The starting design was a 66-residue minibinder that lay with its second and third helices against a helical stretch of its target, a YCII-related domain-containing protein from Actinomycetes.

Target sequence: MRFNGRMTSPAAPGRPVFAVLYTYSDDVTTRDEVRLRHRAYLAELLERGLLLASGPWAGAEGKDDGALLVVTADDIDTAAALLDEDPFRQVGVVAGREIREWVQVMGPWAPSA

Starting binder sequence: NNPEEVEELQEKFRIELLKKAIEKGFTLKEIISALELLREEFKKAKSLEEVKKAYKKIKEIAFSPN

This is the structural model for those sequences.
Amino acid sequence: MRFNGRMTSPAAPGRPVFAVLYTYSDDVTTRDEVRLRHRAYLAELLERGLLLASGPWAGAEGKDDGALLVVTADDIDTAAALLDEDPFRQVGVVAGREIREWVQVMGPWAPSA
Amino acid sequence: NNPEEVEELQEKFRIELLKKAIEKGFTLKEIISALELLREEFKKAKSLEEVKKAYKKIKEIAFSPN
């Protein structure tokens, strides 16, 4: 099953996948100003096969808006380094960032063979 | 390919992007950011087809929901 062609490409076999949860600061003005650069950076990661999915929490209003990103990398430090280059991170609008290795047991992205 | 045709299409798309950003209520800083992203993509584009792909990419980045 696919969500959207290129964006649903599976991770490389054996390469770890990481779930990344962003919690945004309440500096909405800076976040809005940098949002397009952030989206452009994520689009580049998607084209390189390093980002598998991303998106903000649905229906959220208020100060603690955030996002889920799903990335692949050789290890957690490499995943963190990729995300350190995110324009949101660089301008300080990511108030919290959790990175956890994630194993898809069921679904279209799970490594099969 | 024909550099004049490539530049002409790029200019058309810059104007279209600007108009759409204004319609969507972008601030001046957001407009500048969108045009800078477009310029960066246009530096990579050497053909009319690559210019069209670059413009489509930037429209998705700038105007997709959320």

The structures and all effects on binding described here are a model's presumably reasonable guesses, not measurements.

At the centre of the interface, binder Leu37 in helix 2 rested against target Leu36 and Ala40, and binder Ile61 in helix 3 against target Arg39, Ala40 and Ala43. Salt bridges surrounded this core, joining binder Lys29 to target Glu33, binder Glu36 and Glu40 to target Arg37, and binder Lys57 to target Glu47. Binder Glu60, Ile61 and Asn66 made backbone hydrogen bonds with target Arg39, and Asn66 also lay against target Pro56.

The first design, L37F, was predicted to be damaging. The binder's leucine had fitted against target Leu36 and Ala40, but with phenylalanine the model could not place the binder reliably. Both side chains are hydrophobic, so the trouble may have been the larger, rigid ring.

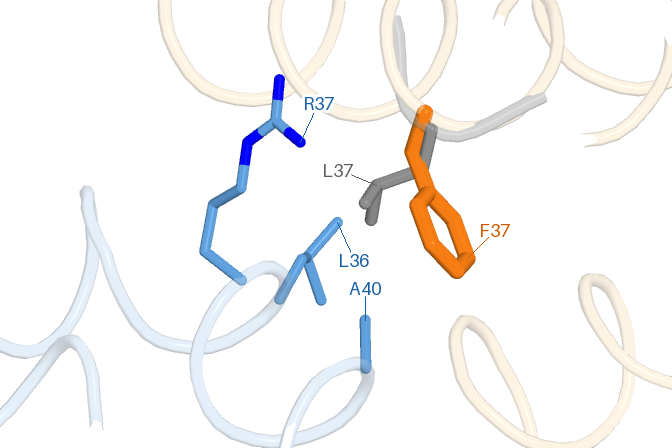
L37F is laid onto the earlier design's pose beside target Leu36, Arg37 and Ala40, with the old side chain gray, the new one orange and the target's residues blue. Each close-up shows one of several predicted models, with close polar atoms joined by dashes; the text goes by what most predictions agree on, which may be fewer bonds.

With E30D/K57N, predicted binding was weaker than for the starting design. Binder Glu30 in helix 2 had only grazed target Asp32, Arg35 and Leu36, whereas binder Lys57 in helix 3 had paired with target Glu47. A short, neutral asparagine cannot form that salt bridge, but the pose became uncertain and either mutation could have been responsible.

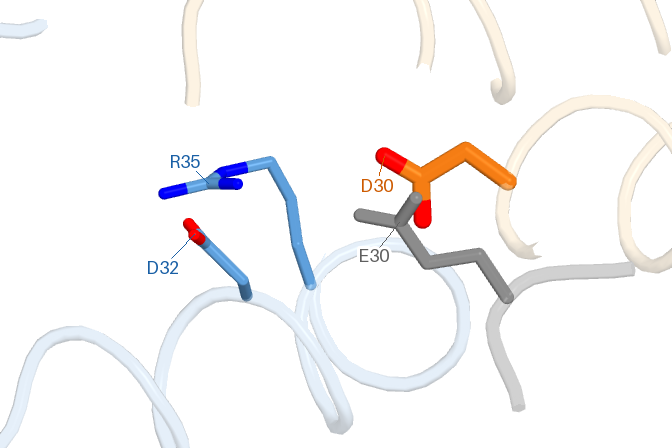
E30D is shown with target Asp32 and Arg35.

A34V/I61M decreased predicted affinity. Binder Ala34 in helix 2 had brushed target Leu36, and binder Ile61 had sat in the core. Both replacements altered the shape of the nonpolar face, and no dependable pose emerged to distinguish their effects.

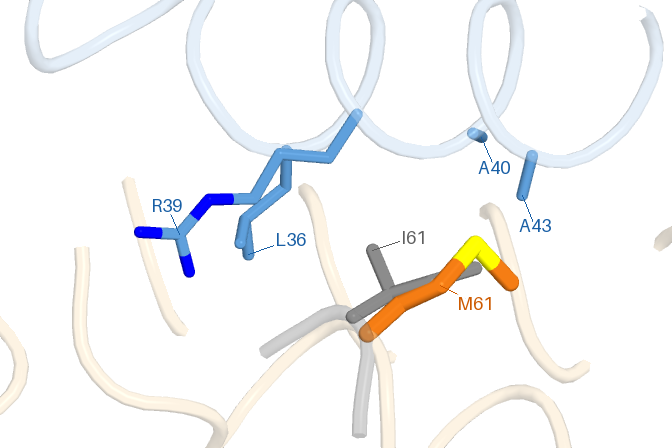
I61M is shown with target Leu36, Arg39, Ala40 and Ala43.

I61M alone also weakened predicted binding and left the placement unclear, so it needed no help from A34V to do harm. The compact, branched isoleucine probably suited the surface formed by target Arg39, Ala40 and Ala43 better than a long, flexible methionine.

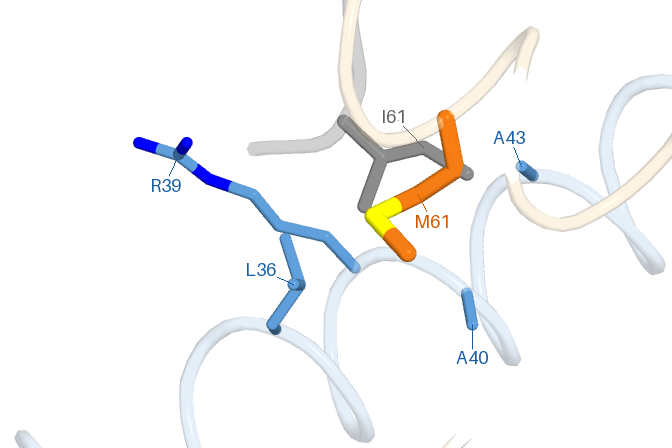
I61M appears beside target Leu36, Arg39, Ala40 and Ala43.

R39E/E60F was predicted to be advantageous and became the running best. Binder position 39 in helix 2 had no lasting target contact as either residue. In helix 3, binder Glu60's backbone hydrogen bond with target Arg39 gave way to a glancing contact from phenylalanine, while binder Ser33 settled against target Leu36. These small shifts did not clearly explain the gain or assign it to either mutation.

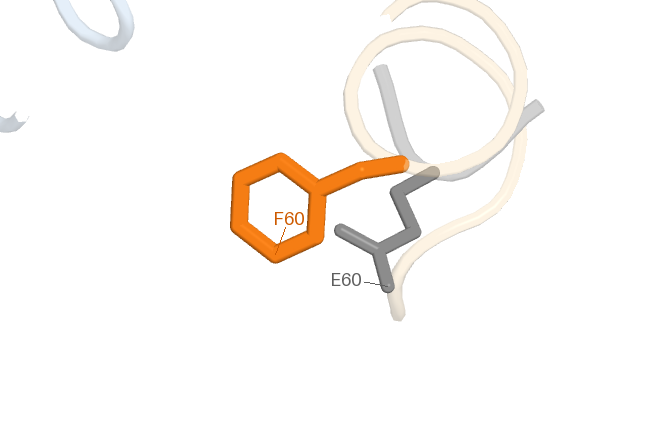
E60F is shown with no target residue close enough to be drawn.

Adding E30W/A62W made predicted binding much weaker. In the running best, binder Glu30 had formed a salt bridge with target Arg35, and binder Ala62 in helix 3 had just reached target Leu36. The tryptophans removed a charge and added considerable bulk, perhaps crowding the interface, although no trustworthy pose was available to show this.

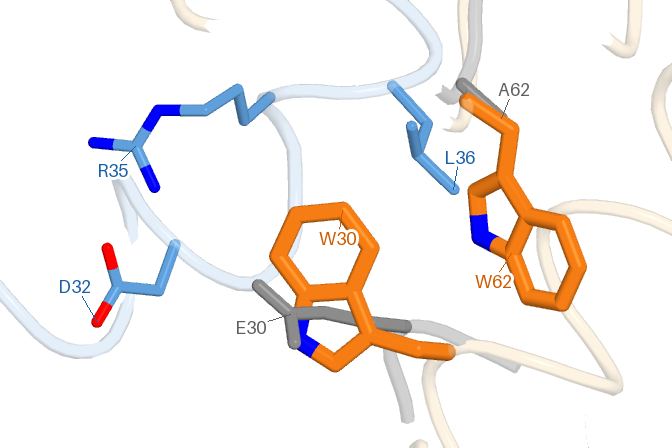
E30W/A62W is shown with target Asp32, Arg35 and Leu36.

Predicted affinity increased with K53Y, which was carried forward. The lysine in binder helix 3 had made no persistent contact. Tyrosine lay against target Arg2 and Phe3 and hydrogen-bonded to target Glu47, and binder Lys57 gained packing against that same glutamate. A ring tipped with a hydroxyl seemed well suited to a spot offering both an aromatic neighbour and a carboxylate.

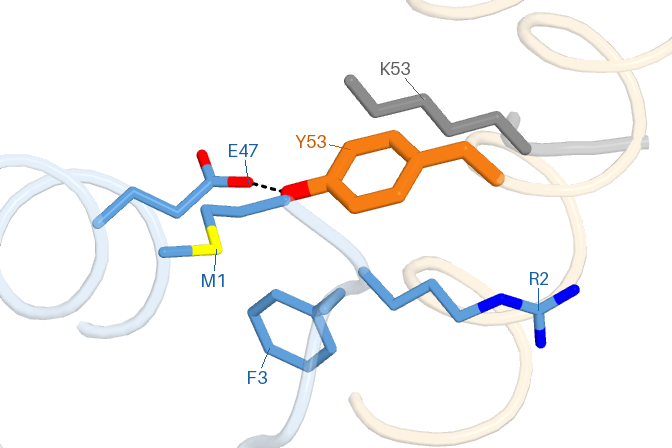
K53Y is shown with target Met1, Arg2, Phe3 and Glu47.

E36D/E40S was predicted to be damaging. Both glutamates in binder helix 2 had formed salt bridges with target Arg37, and neither replacement kept a stable target contact. Binder Ser33 also came away from target Leu36, and binder Leu37 from target Arg37. Aspartate retained the charge yet lost its partner, suggesting that reach mattered too, though the mutations were not tested separately.

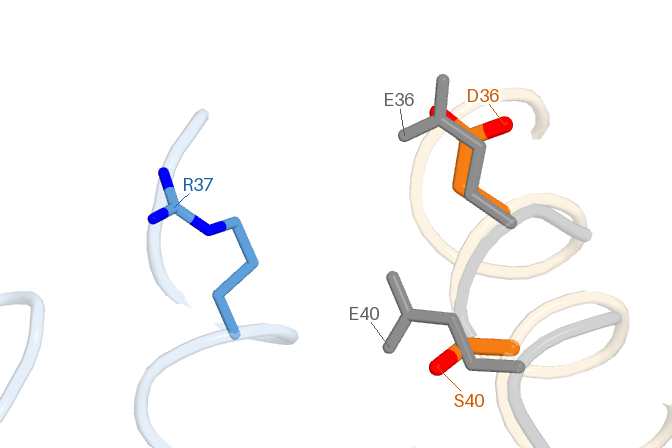
E36D/E40S is shown with target Arg37.

For A34Q/E40M, predicted affinity decreased sharply and the binding mode was unresolved. Glutamine put a longer, polar side chain where binder Ala34 had skimmed target Leu36, and methionine removed the charge that binder Glu40 had offered target Arg37. Crowding, the lost salt bridge or both could have contributed.

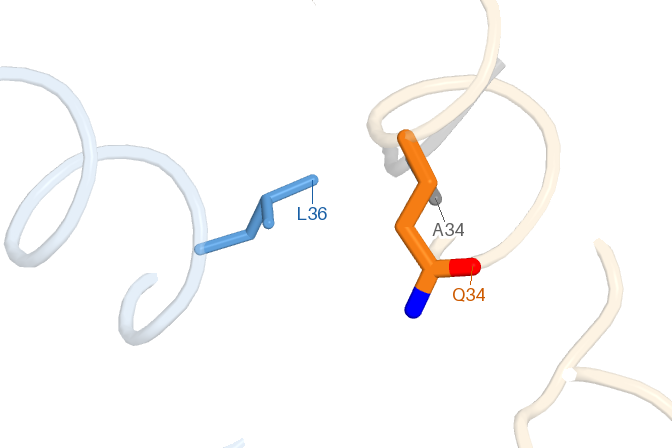
A34Q is shown with target Leu36.

L37E/E49L was predicted to be severely damaging, and the model found no convincing placement. Binder Leu37 had by now been nestled against target Leu36, Arg37 and Ala40, while binder Glu49 in helix 3 had no regular partner on the target. Burying a carboxylate in a largely nonpolar core was the likelier cause, although it was not isolated.

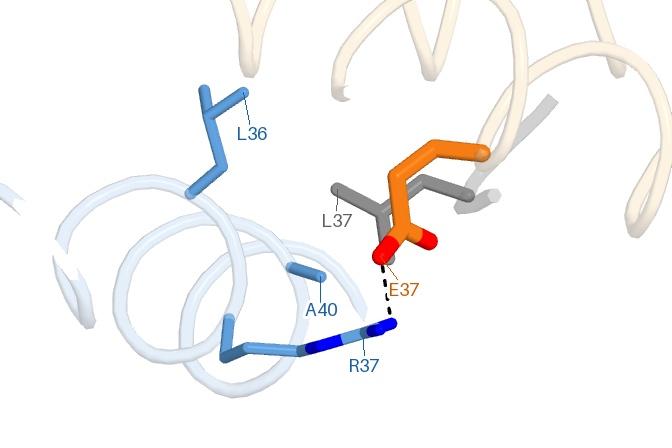
L37E is shown with target Leu36, Arg37 and Ala40.

E30Q was predicted to be tolerated, with no clear gain, and was not kept. In the running best, binder Glu30 only brushed target Asp32 and Leu36, and glutamine did the same. The negative charge appeared dispensable here.

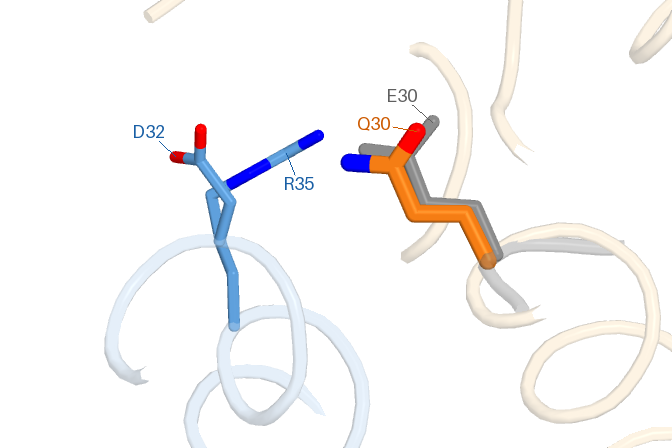
E30Q is shown with target Asp32 and Arg35.

With E30D, predicted binding was weaker. Aspartate kept the same faint contacts, but packing was lost between binder Lys29 and target Glu33, and between binder Ser33 and target Leu36. Aspartate is shorter and less favourable in a helix than glutamate or glutamine, so it may have unsettled this part of helix 2.

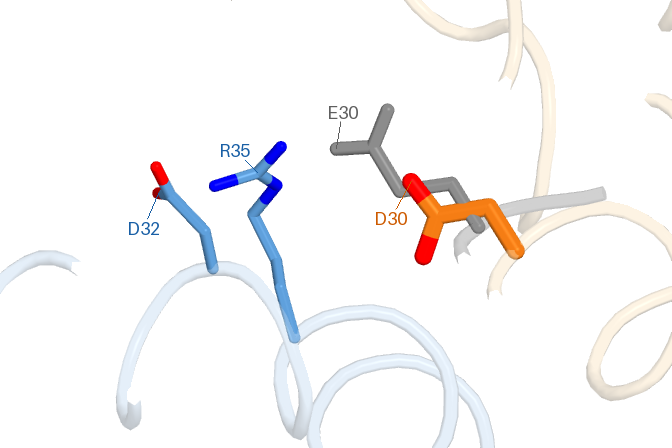
E30D is shown beside target Asp32 and Arg35.

L37F/K57A greatly decreased predicted affinity and gave no reliable pose. It repeated the unfavourable enlargement of binder Leu37 in the core. It also cut back binder Lys57, which had lain along target Phe3 and Glu47 and formed a salt bridge with the latter. The alanine's own share of the loss remained unknown.

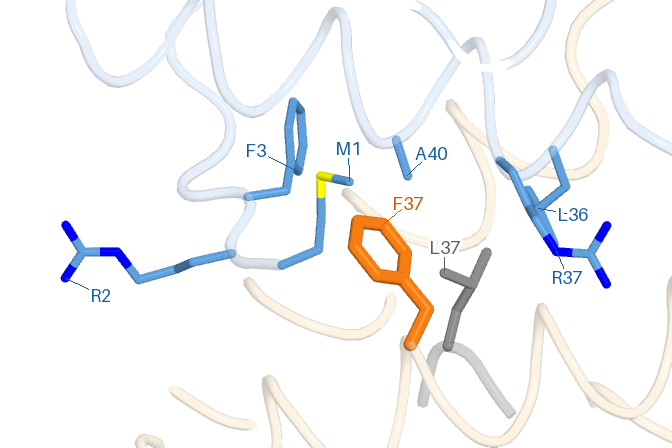
L37F is shown with target Met1, Arg2, Phe3, Leu36, Arg37 and Ala40.

Predicted binding was far weaker with I61D, and the binder's position was again in doubt. Binder Ile61 had covered target Ala40 and Ala43 while hydrogen-bonding through its backbone to target Arg39. A nearby arginine might seem to invite an acid, but this site apparently needed a well-fitted nonpolar side chain, which aspartate could not supply.

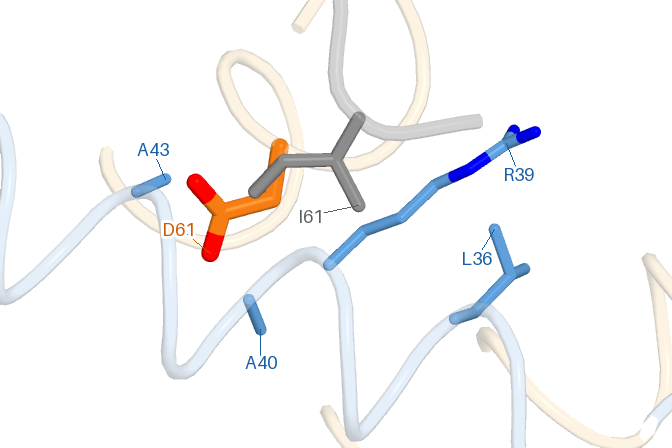
I61D is shown with target Leu36, Arg39, Ala40 and Ala43.

E36V/F60L was predicted to be highly damaging. Binder Glu36 had paired with target Arg37. Binder Phe60, in the running best, had rested against target Phe3 and Gly5 and made a backbone hydrogen bond with target Arg39. The mutations removed a charge and an aromatic ring together, and without a credible pose their costs could not be separated.

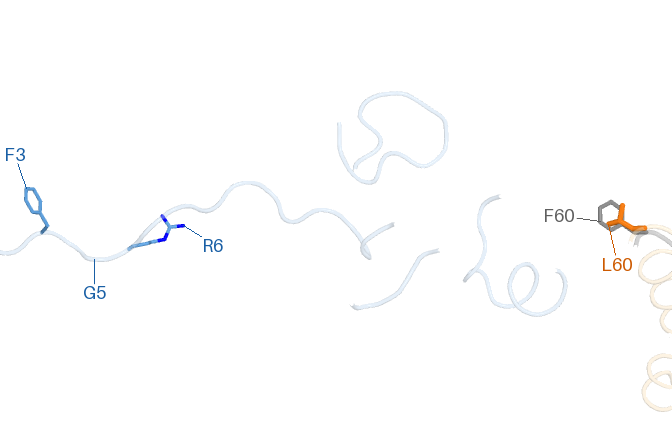
F60L is shown with target Phe3, Gly5 and Arg6.

S33T increased predicted affinity and became the running best. The serine in binder helix 2 had contacted target Leu36, and threonine reached target Arg37 as well. Elsewhere, binder Tyr53 gained packing against target Glu47. Threonine's extra methyl group probably filled a little space beside the core while preserving the hydroxyl.

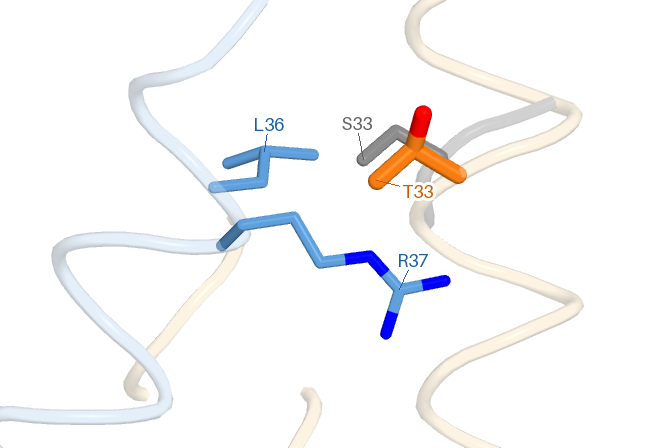
S33T is shown with target Leu36 and Arg37.

Predicted binding was stronger with K56G/S64G, and both mutations were kept. Binder Lys56 in helix 3 had made no steady contact, and its replacement only grazed target Phe3. In the binder's closing loop, Gly64 kept the backbone hydrogen bond that serine had made with target Arg39. The contacts did not explain the gain, though either glycine might have let the backbone settle more comfortably.

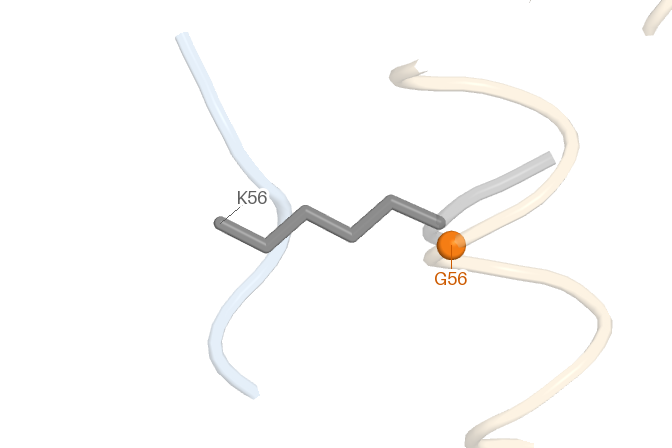
K56G is shown with no target residue close enough to be drawn.

E30Q/K59Q left predicted affinity essentially unchanged, and the running best stood. Binder Gln30 skimmed target Asp32 and Leu36 just as glutamate had, and binder position 59 in helix 3 had no consistent target contact before or after. Neither charge seemed to contribute much.

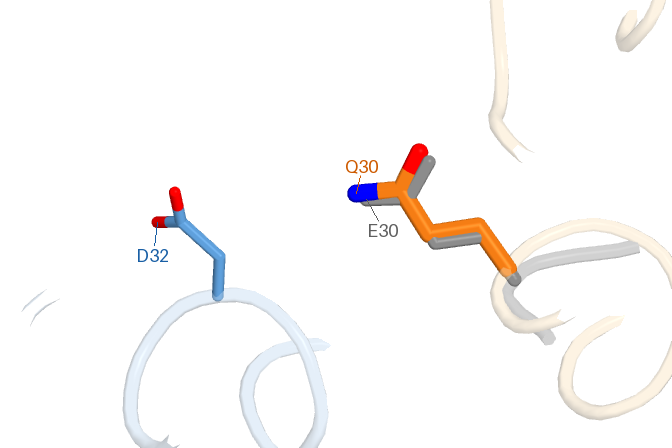
E30Q is shown with target Asp32.

A34G/K46T was predicted to be tolerated, without an advantage, and was not adopted. Binder Gly34 kept alanine's light touch on target Leu36, and binder position 46, in the loop between helices 2 and 3, stayed clear of the target. Binder Tyr53 lost its packing against target Glu47 at no evident overall cost.

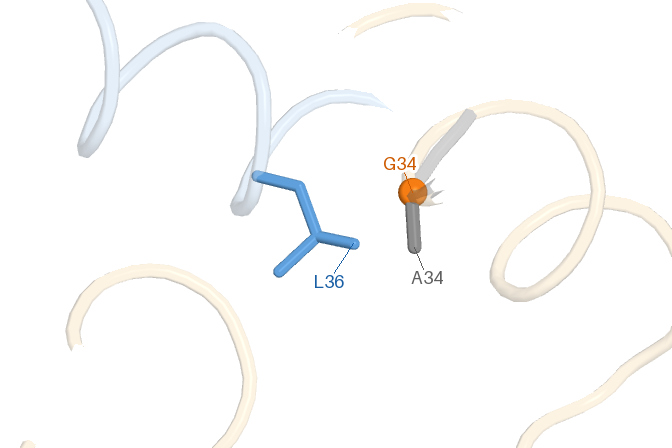
A34G is shown with target Leu36.

The best design overall therefore carried S33T/R39E/K53Y/K56G/E60F/S64G. Its predicted binding was much stronger than that of the starting design, and its interface was modelled with confidence.

Final binder sequence: NNPEEVEELQEKFRIELLKKAIEKGFTLKEIITALELLEEEFKKAKSLEEVKYAYGKIKFIAFGPN

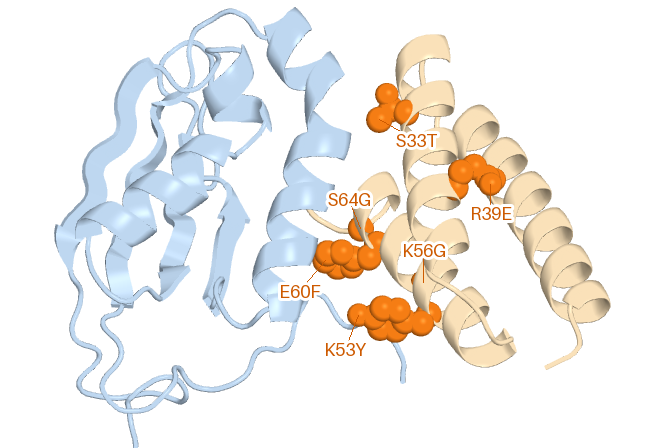
The whole final complex is shown with the target pale blue, the binder pale orange and the side chains that differ from the start as orange spheres.

Taken together, the predictions favoured a closely fitted nonpolar core over target Leu36, Ala40 and Ala43, supplied by leucine at binder position 37 and isoleucine at 61, with threonine at 33 beside them. They also favoured aromatic rings facing the target's N-terminal loop. Binder Tyr53 contacted target Met1, Arg2 and Phe3 and hydrogen-bonded to target Glu47, while binder Phe60 covered target Phe3 and Gly5, although its benefit was never isolated.

Around the core, the favoured designs kept long, complementary charges: binder Glu36 and Glu40 for target Arg37, binder Lys57 for target Glu47, and binder Lys29 for target Glu33. Binder Glu41 remained near the like-charged target Glu44, an untested mismatch. At the binder's C-terminal end, Phe60, Ile61, Gly64 and Pro65 offered backbone hydrogen bonds to target Arg39, and Asn66 hydrogen-bonded to target Arg35.

The predictions argued against phenylalanine at binder position 37, methionine or aspartate at 61, and aspartate at 30, where glutamate and glutamine served about equally. With less certainty, because the mutations came in pairs, they also disfavoured an acid at 37, added bulk at 30, 34 or 62, and shortening or neutralising the side chains at 36, 40 and 57.